Substitutions in a minibinder against a C_GCAxxG_C_C family protein

The target was a C_GCAxxG_C_C family protein from Eubacteriales, possibly a single domain of it, and the binder was an 80-residue miniprotein. Every structure and outcome here is a computational prediction, and none comes from an assay.

Target sequence: MSKVEQALKCFEDGFSCSQAVFATYAKDLGMDYETALKVSQAFGGGMGGMQGECGVVTGAYMVISLIHGRTRAEDSEARLTTFRLVKEFSERFKKVYGTTVCKELLEGKSGSHYDMCADYVKNACLILEAILKEENKETK

Starting design: DDDDQYKNAKEAYKTSKKILKKAKKKGIKGKKGKTIRRLFREIRKWYRLFRYYYRRGDALQFDAFMNIERLAHKIEKAYN

Co-folded model of the target and the binder:
């Protein structure tokens, strides 16, 4: 089962979009699955249900942080790499959907908002995987 | 958009209720029948919560709304 399929199943099971994206990748990056679910839950529904920043976007940011984030304040390379990849994710997501904000993504749309959010989960995973794959090639 | 959530939540609830009525009329029993009845009870619970939060302008109305749509998807799959 692909990561995209796993994330979609997590979302279908009733977890937030942030949990679906973050926990699916985090469990294969050395983080305990329950811990990954807990850490990411607050970002659901555009952060606490307030329809701010989309949970698939913040979930992807958390994956980037888990892989590239600094653990020493003086590690400028890790800091700048993490921020560069976060900005790249944001730019690619906006190119597809026009915004990263939950309320704006769903505003004025006809049809199932649940199905739209499932689409955001899928594409966030695809964008994230592309960015991570490209970064691996460039660092070698 | 709150008005869109209200309309969509109400429609999902009505559609799910029709599914339950159809399942009863067809005599659907066993695991499938249990699943349909359980899913509708959950949908009804979330619909009550949605209306409660909606009246108060509470951000949790969005969470309740998304659960209604998710479960409505599941009950349609269970029936079909």

The starting design sat on the target mainly through helix 3. Its A59 rested on target M50, and F62 lay among target G45, Q51, C102 and L106. F65 met target H113, M66 covered target H113, Y114 and C117, and E69 hydrogen-bonded to the backbone of H113 and Y114. Further along, R70 lay against target E12, G14 and Y114, while K74 touched E12 and bonded to its backbone. From helix 1, Q5 hydrogen-bonded to target Q51.

Each step altered the binder and was compared with the parent sequence, the best design up to that point.

Step 1. E to H at position 69 ranked far worse, and the parent sequence stayed. E69 in helix 3 had bonded to the backbone of target H113 and Y114, whereas the variant could not be placed reliably. A bulky, mostly neutral ring was probably a poor stand-in for the carboxylate.

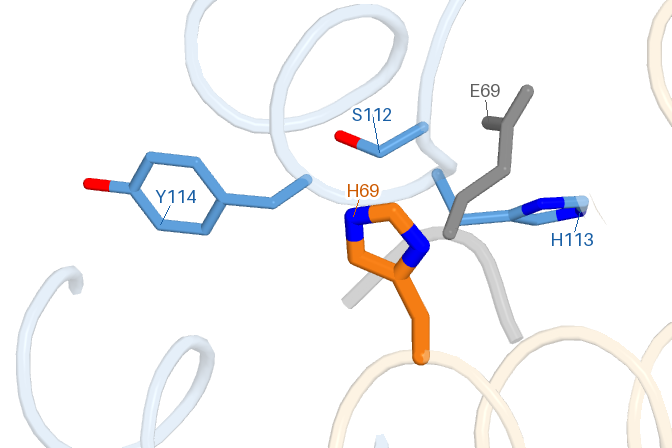
E to H at position 69 near target S112, H113 and Y114, with the old side chain gray, the new one orange and target residues blue. These views use one predicted model apiece and draw its polar contacts as dashes; the text goes by what most predictions agree on, which may be fewer bonds.

Step 2. F to Y at position 62, with H to R at position 73, was predicted to be very damaging and was dropped. No dependable binding mode emerged. F62 had been surrounded by target G45, Q51, C102 and L106, while H73 only grazed target D115. An added hydroxyl may have fitted poorly at 62, but the substitutions were not separated.

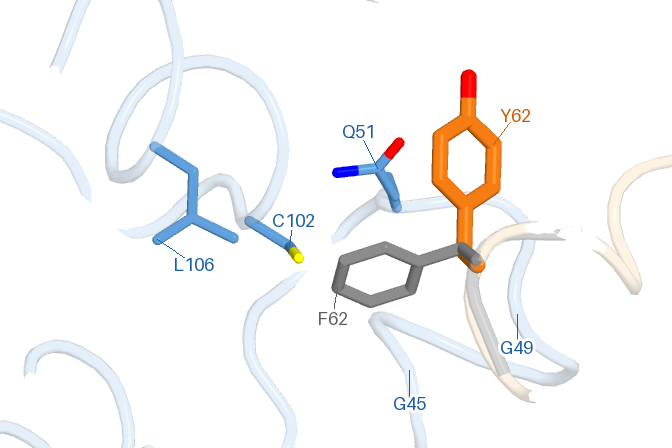
F to Y at position 62, overlaid on the parent pose, with target G45, Q51, C102 and L106.

Step 3. E to Q at position 69 ranked worse and was not kept. Q69 made the same backbone hydrogen bonds to target H113 and Y114, so the contacts did not explain the loss. These residues begin a helix, where exposed backbone NH groups generally favor a negative charge, which the amide lacked.

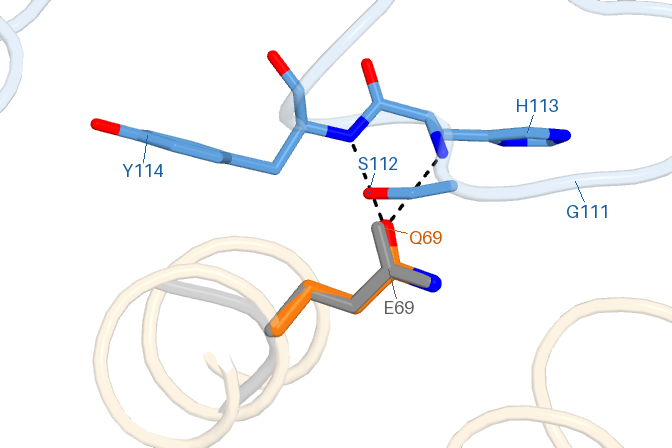
E to Q at position 69 beside target S112, H113 and Y114.

Step 4. Combining D to N at position 4 with R to K at position 70 ranked far worse, leaving the parent sequence in place. D4 in helix 1 had merely brushed target G108, whereas R70 had lain against target E12, G14 and Y114. The variant's placement was uncertain. Lysine keeps the charge but lacks the flat guanidinium group, one possible cause.

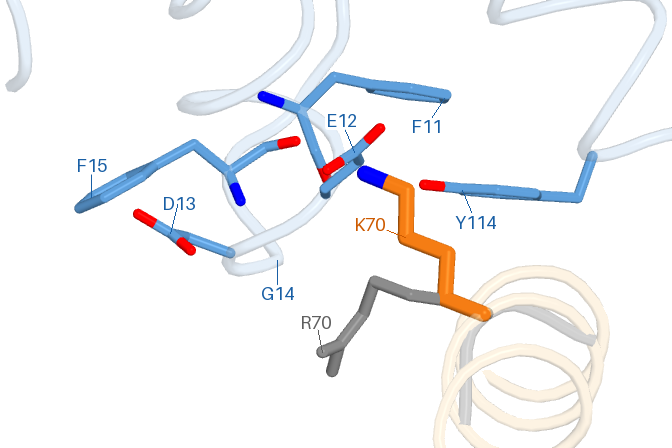
R to K at position 70, overlaid on the parent pose, with target E12, G14 and Y114.

Step 5. D to S at position 4 and M to V at position 66 were together predicted to be damaging and were discarded. S4 made no persistent contact. Where M66 had covered target H113, Y114 and C117, V66 hardly reached Y114, suggesting that a short, branched side chain left this patch unfilled.

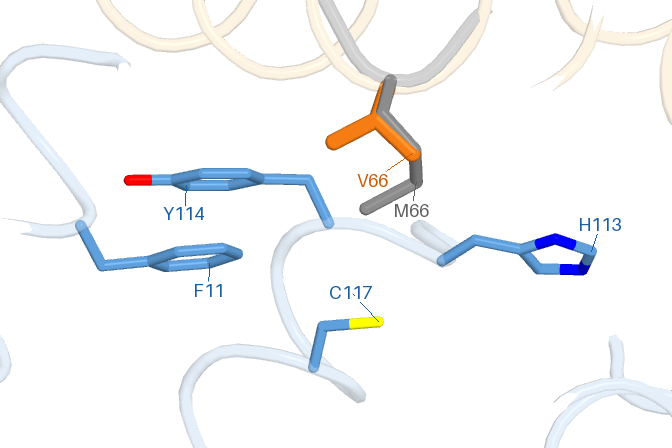
M to V at position 66 near target H113, Y114 and C117.

Step 6. F to V at position 62 ranked worse, so F62 stayed. V62 kept target Q51 but lost G45, C102 and L106. Binder M66 also came away from target Y114, although E69 gained a hydrogen bond to target S112. Valine appeared too small for the space the ring had occupied.

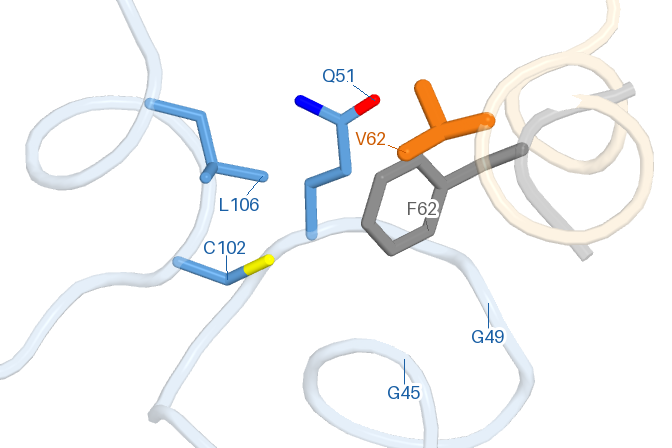
F to V at position 62 with target G45, Q51, C102 and L106.

Step 7. A variant with F to H at position 62 and R to H at position 70 ranked far worse and was set aside. It had no trustworthy pose. A polar ring replaced the hydrophobic one beside target L106, and a shorter side chain replaced the arginine beside target Y114. Either could have been responsible.

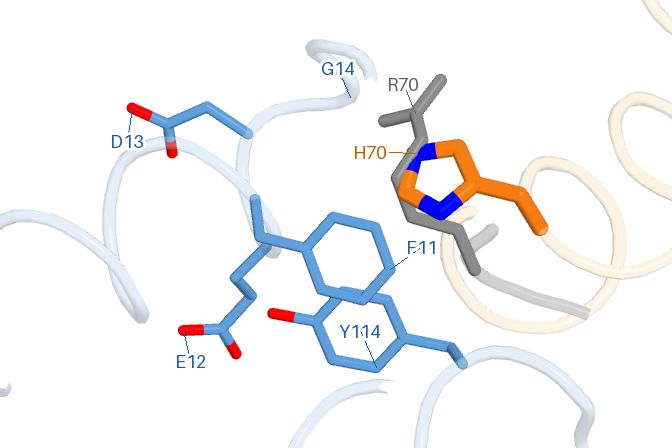
R to H at position 70 near target E12, G14 and Y114.

Step 8. D to H at position 1 was predicted to be tolerated, ranking about level with the parent sequence, which stayed. D1, in the terminal loop, had only skimmed target E107, and H1 made no lasting contact. This end of the chain seemed to contribute little.

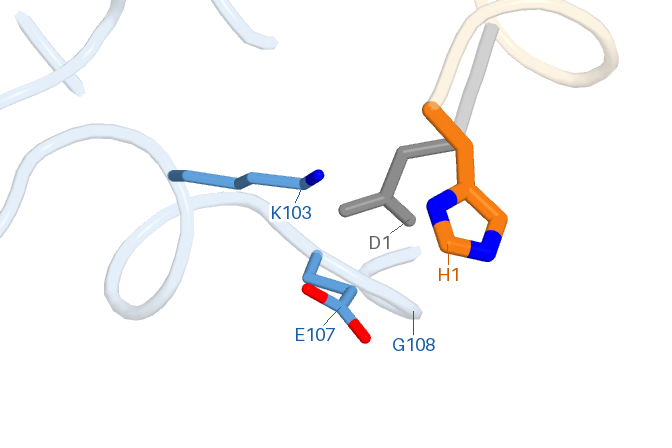
D to H at position 1 near target K103, E107 and G108.

Step 9. E to V at position 69, paired with R to K at position 70, ranked far worse and was not carried forward. The complex could not be modelled with confidence. Valine's side chain cannot accept hydrogen bonds from the backbone of target H113 and Y114, though the lysine may have shared the blame.

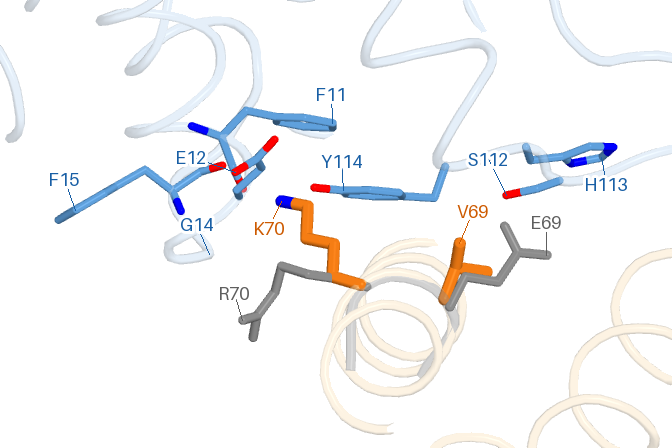
E to V at position 69 and R to K at position 70, overlaid on the parent pose, with target E12, G14, H113 and Y114.

Step 10. K to L at position 74 ranked better and became the parent sequence. L74, late in helix 3, still rested against target E12 but gave up the lysine's backbone hydrogen bond. Neighboring H73 now hydrogen-bonded to E12 and lay against both it and target Y114, while M66 lost touch with Y114. The leucine may have helped by letting H73 settle onto the target.

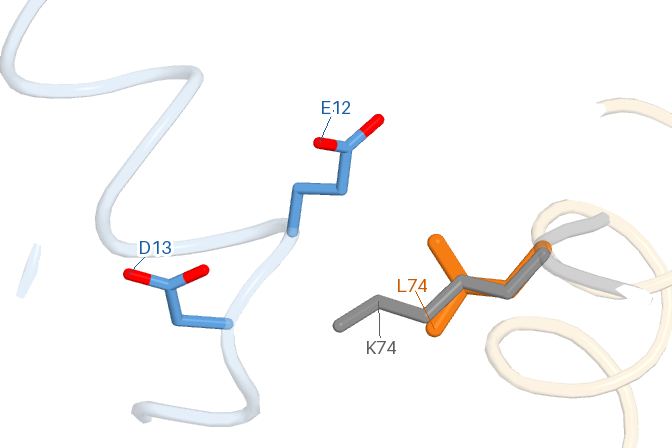
K to L at position 74 beside target E12 and D13.

Step 11. F to W at position 65, with R to K at position 70, was predicted to be highly damaging and was dropped. In the parent sequence, F65 leaned on target H113, and R70 bonded to the backbone of target E12 while touching G14 and Y114. The variant found no reliable placement. Every variant carrying K70 had done likewise, so the tryptophan could not be judged separately.

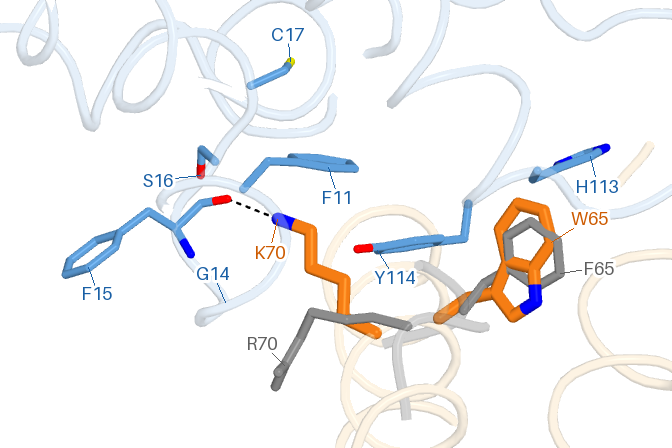
F to W at position 65 and R to K at position 70 with target G14, H113 and Y114.

Step 12. E to D at position 69 ranked far worse, and E69 was retained. D69 kept the backbone bonds to target H113 and Y114 and added one to S112, but no longer nestled against H113. Binder H73 also lost its hold on target E12. The shorter side chain perhaps made its bonds at the expense of the helix's fit, so charge alone seemed insufficient.

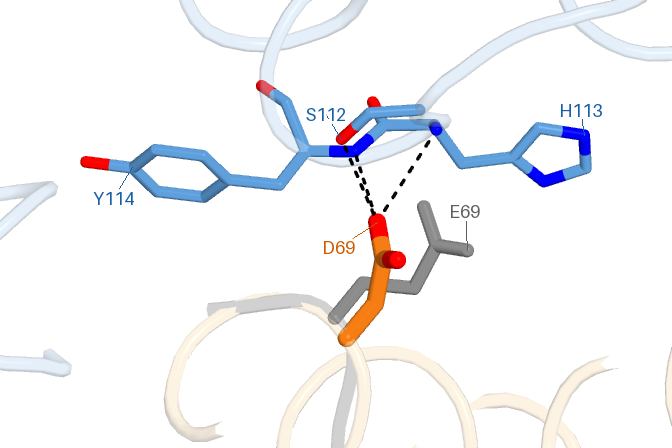
E to D at position 69 beside target S112, H113 and Y114.

Step 13. Together, N to H at position 8 and F to W at position 62 ranked worse and were not adopted. N8 in helix 1 had grazed target H113, whereas H8 touched target G111 and bonded to its backbone. W62 kept the phenylalanine's partners and added target G49. Binder M66 and E69 also gained contacts, but A59 left target M50. The larger ring may have displaced that end of helix 3, though the contacts gave no clear explanation.

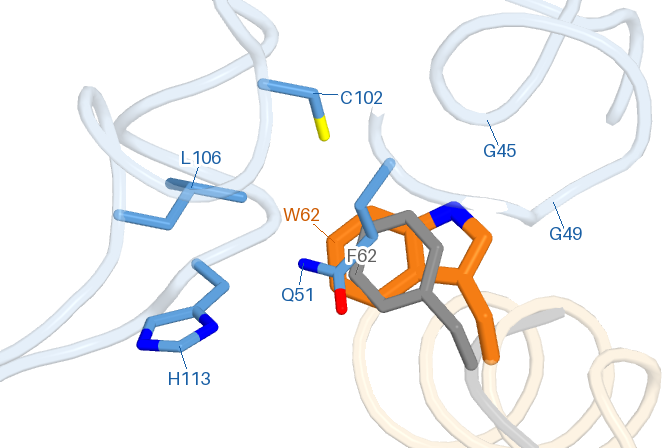
F to W at position 62 with target G45, G49, Q51, C102 and L106.

Step 14. A to L at position 59 plus F to M at position 62 ranked far worse, and the parent sequence stood. L59 still met target M50, but M62 only brushed target Q51, L106 and H113. Binder Q5 lost its bond to Q51 and H73 loosened from target E12, although E69 drew closer to target S112 and Y114. A flexible chain probably filled the site less well than a ring, and the leucine may also have contributed.

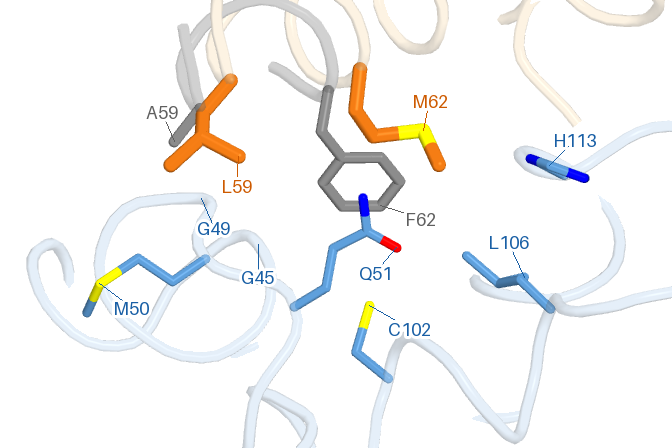
A to L at position 59 and F to M at position 62 with target M50, Q51, C102 and L106.

Step 15. D to N at position 4 and N to L at position 8 were jointly predicted to be advantageous, and both entered the parent sequence. N4 hydrogen-bonded to the backbone of target K109, where D4 had only skimmed G108. L8 sat against target H113, which N8 had scarcely reached. Helix 1 thus gained polar and nonpolar contact, with the credit undivided. The result also pointed to K70 as the likelier problem in step 4.

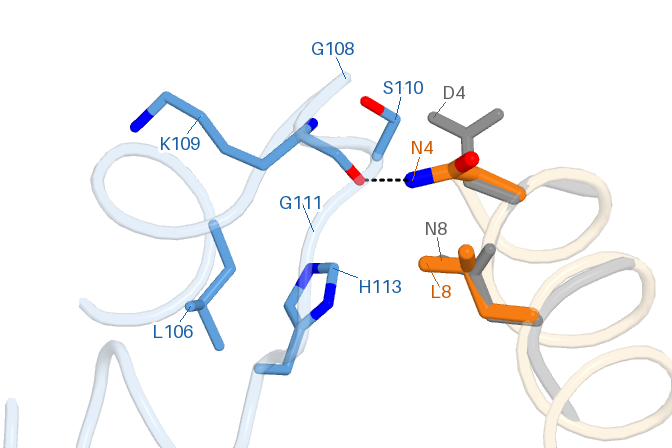
D to N at position 4 and N to L at position 8 with target G108, K109 and H113.

Step 16. L to N at position 8, with R to S at position 70, ranked far worse and was discarded. No convincing pose remained. Earlier designs had docked with N8, so suspicion fell mainly on serine, which was probably too short to take over the arginine's contacts with target E12, G14 and Y114.

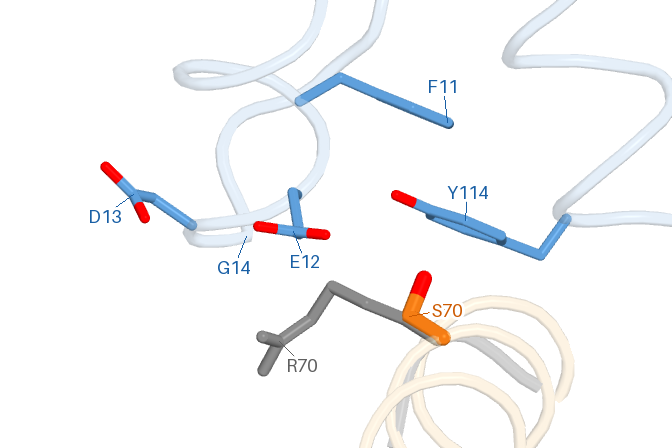
R to S at position 70, overlaid on the parent pose, with target E12, G14 and Y114.

Step 17. L to I at position 8 and F to V at position 62 together ranked far worse, and neither was kept. I8 lost target H113, and V62 again held only target Q51. The binder shifted, gaining some contact with target Y114 and E12 but breaking the hydrogen bonds of its N4, Q5 and H73. The loss was larger than in step 6, which might reflect the isoleucine or the different parent sequence.

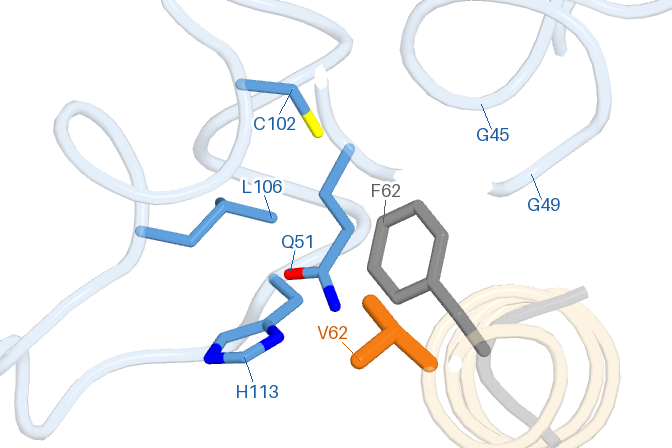
F to V at position 62 with target G45, G49, Q51, C102 and L106.

Step 18. A to V at position 59, with I to V at position 68, ranked better and gave a new parent sequence. V59 rested on target M50 as the alanine had, and neither residue at 68 made steady contact with the target. Binder M66 regained target Y114, while F62 lost a contact with target G49. Valine may have covered M50 more fully, but an indirect effect from position 68 was also possible.

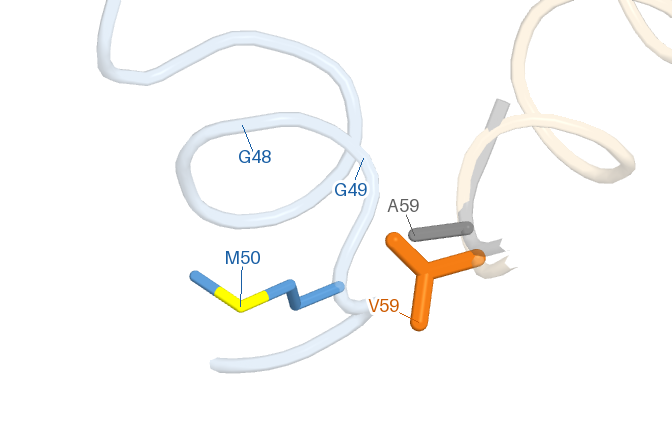
A to V at position 59 near target G48, G49 and M50.

Step 19. D to P at position 1 and L to V at position 60 were predicted to be tolerated, with no real change in rank, and the parent sequence stayed. D1 had grazed target E107 and G108, and L60 had grazed target G48. Neither replacement kept a contact, consistent with both positions being peripheral.

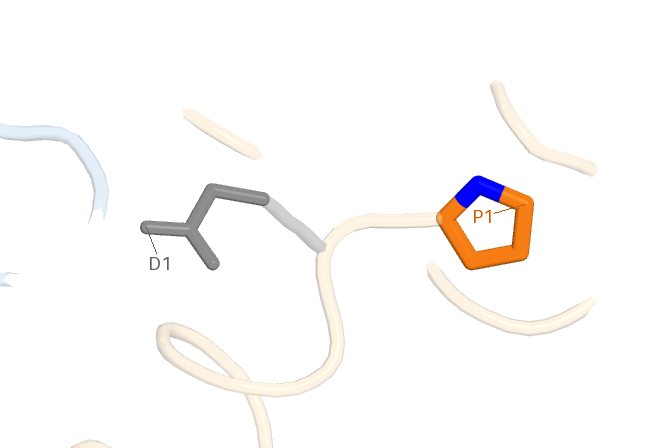
D to P at position 1, with the old binder overlaid on the new pose and no target residue close enough to draw.

The best design overall came from step 18 and carried N4, L8, V59, V68 and L74. It ranked far better than the start, and its interface was predicted with confidence, including a salt bridge from binder K77 to target E12.

Final design: DDDNQYKLAKEAYKTSKKILKKAKKKGIKGKKGKTIRRLFREIRKWYRLFRYYYRRGDVLQFDAFMNVERLAHLIEKAYN

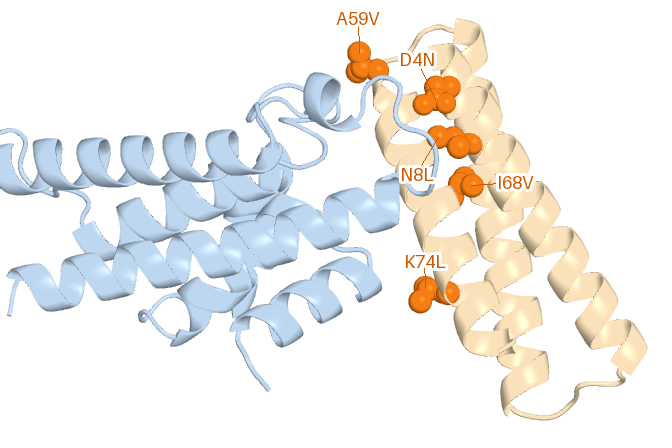
The final complex, with the target pale blue, the binder pale orange and side chains that differ from the start as orange spheres.

For this target, the predictions favored an interface carried by helix 3. Binder position 62 was best served by phenylalanine, set among target G45, Q51, C102 and L106. Position 69 needed both the charge and the length of glutamate at the backbone of target H113 and Y114. Arginine at 70 and methionine at 66 were favored beside target Y114, and phenylalanine at 65 against H113, though none was replaced alone.

Around this core, the predictions favored leucine at 74 with histidine at 73 against target E12, and a small hydrophobic residue at 59 on target M50. Helix 1 did best with N4 and Q5 supplying hydrogen bonds and L8 resting on target H113. They argued against smaller, larger or more polar residues at 62, neutral or shorter ones at 69, and shortening 66 or 70, even to lysine at 70.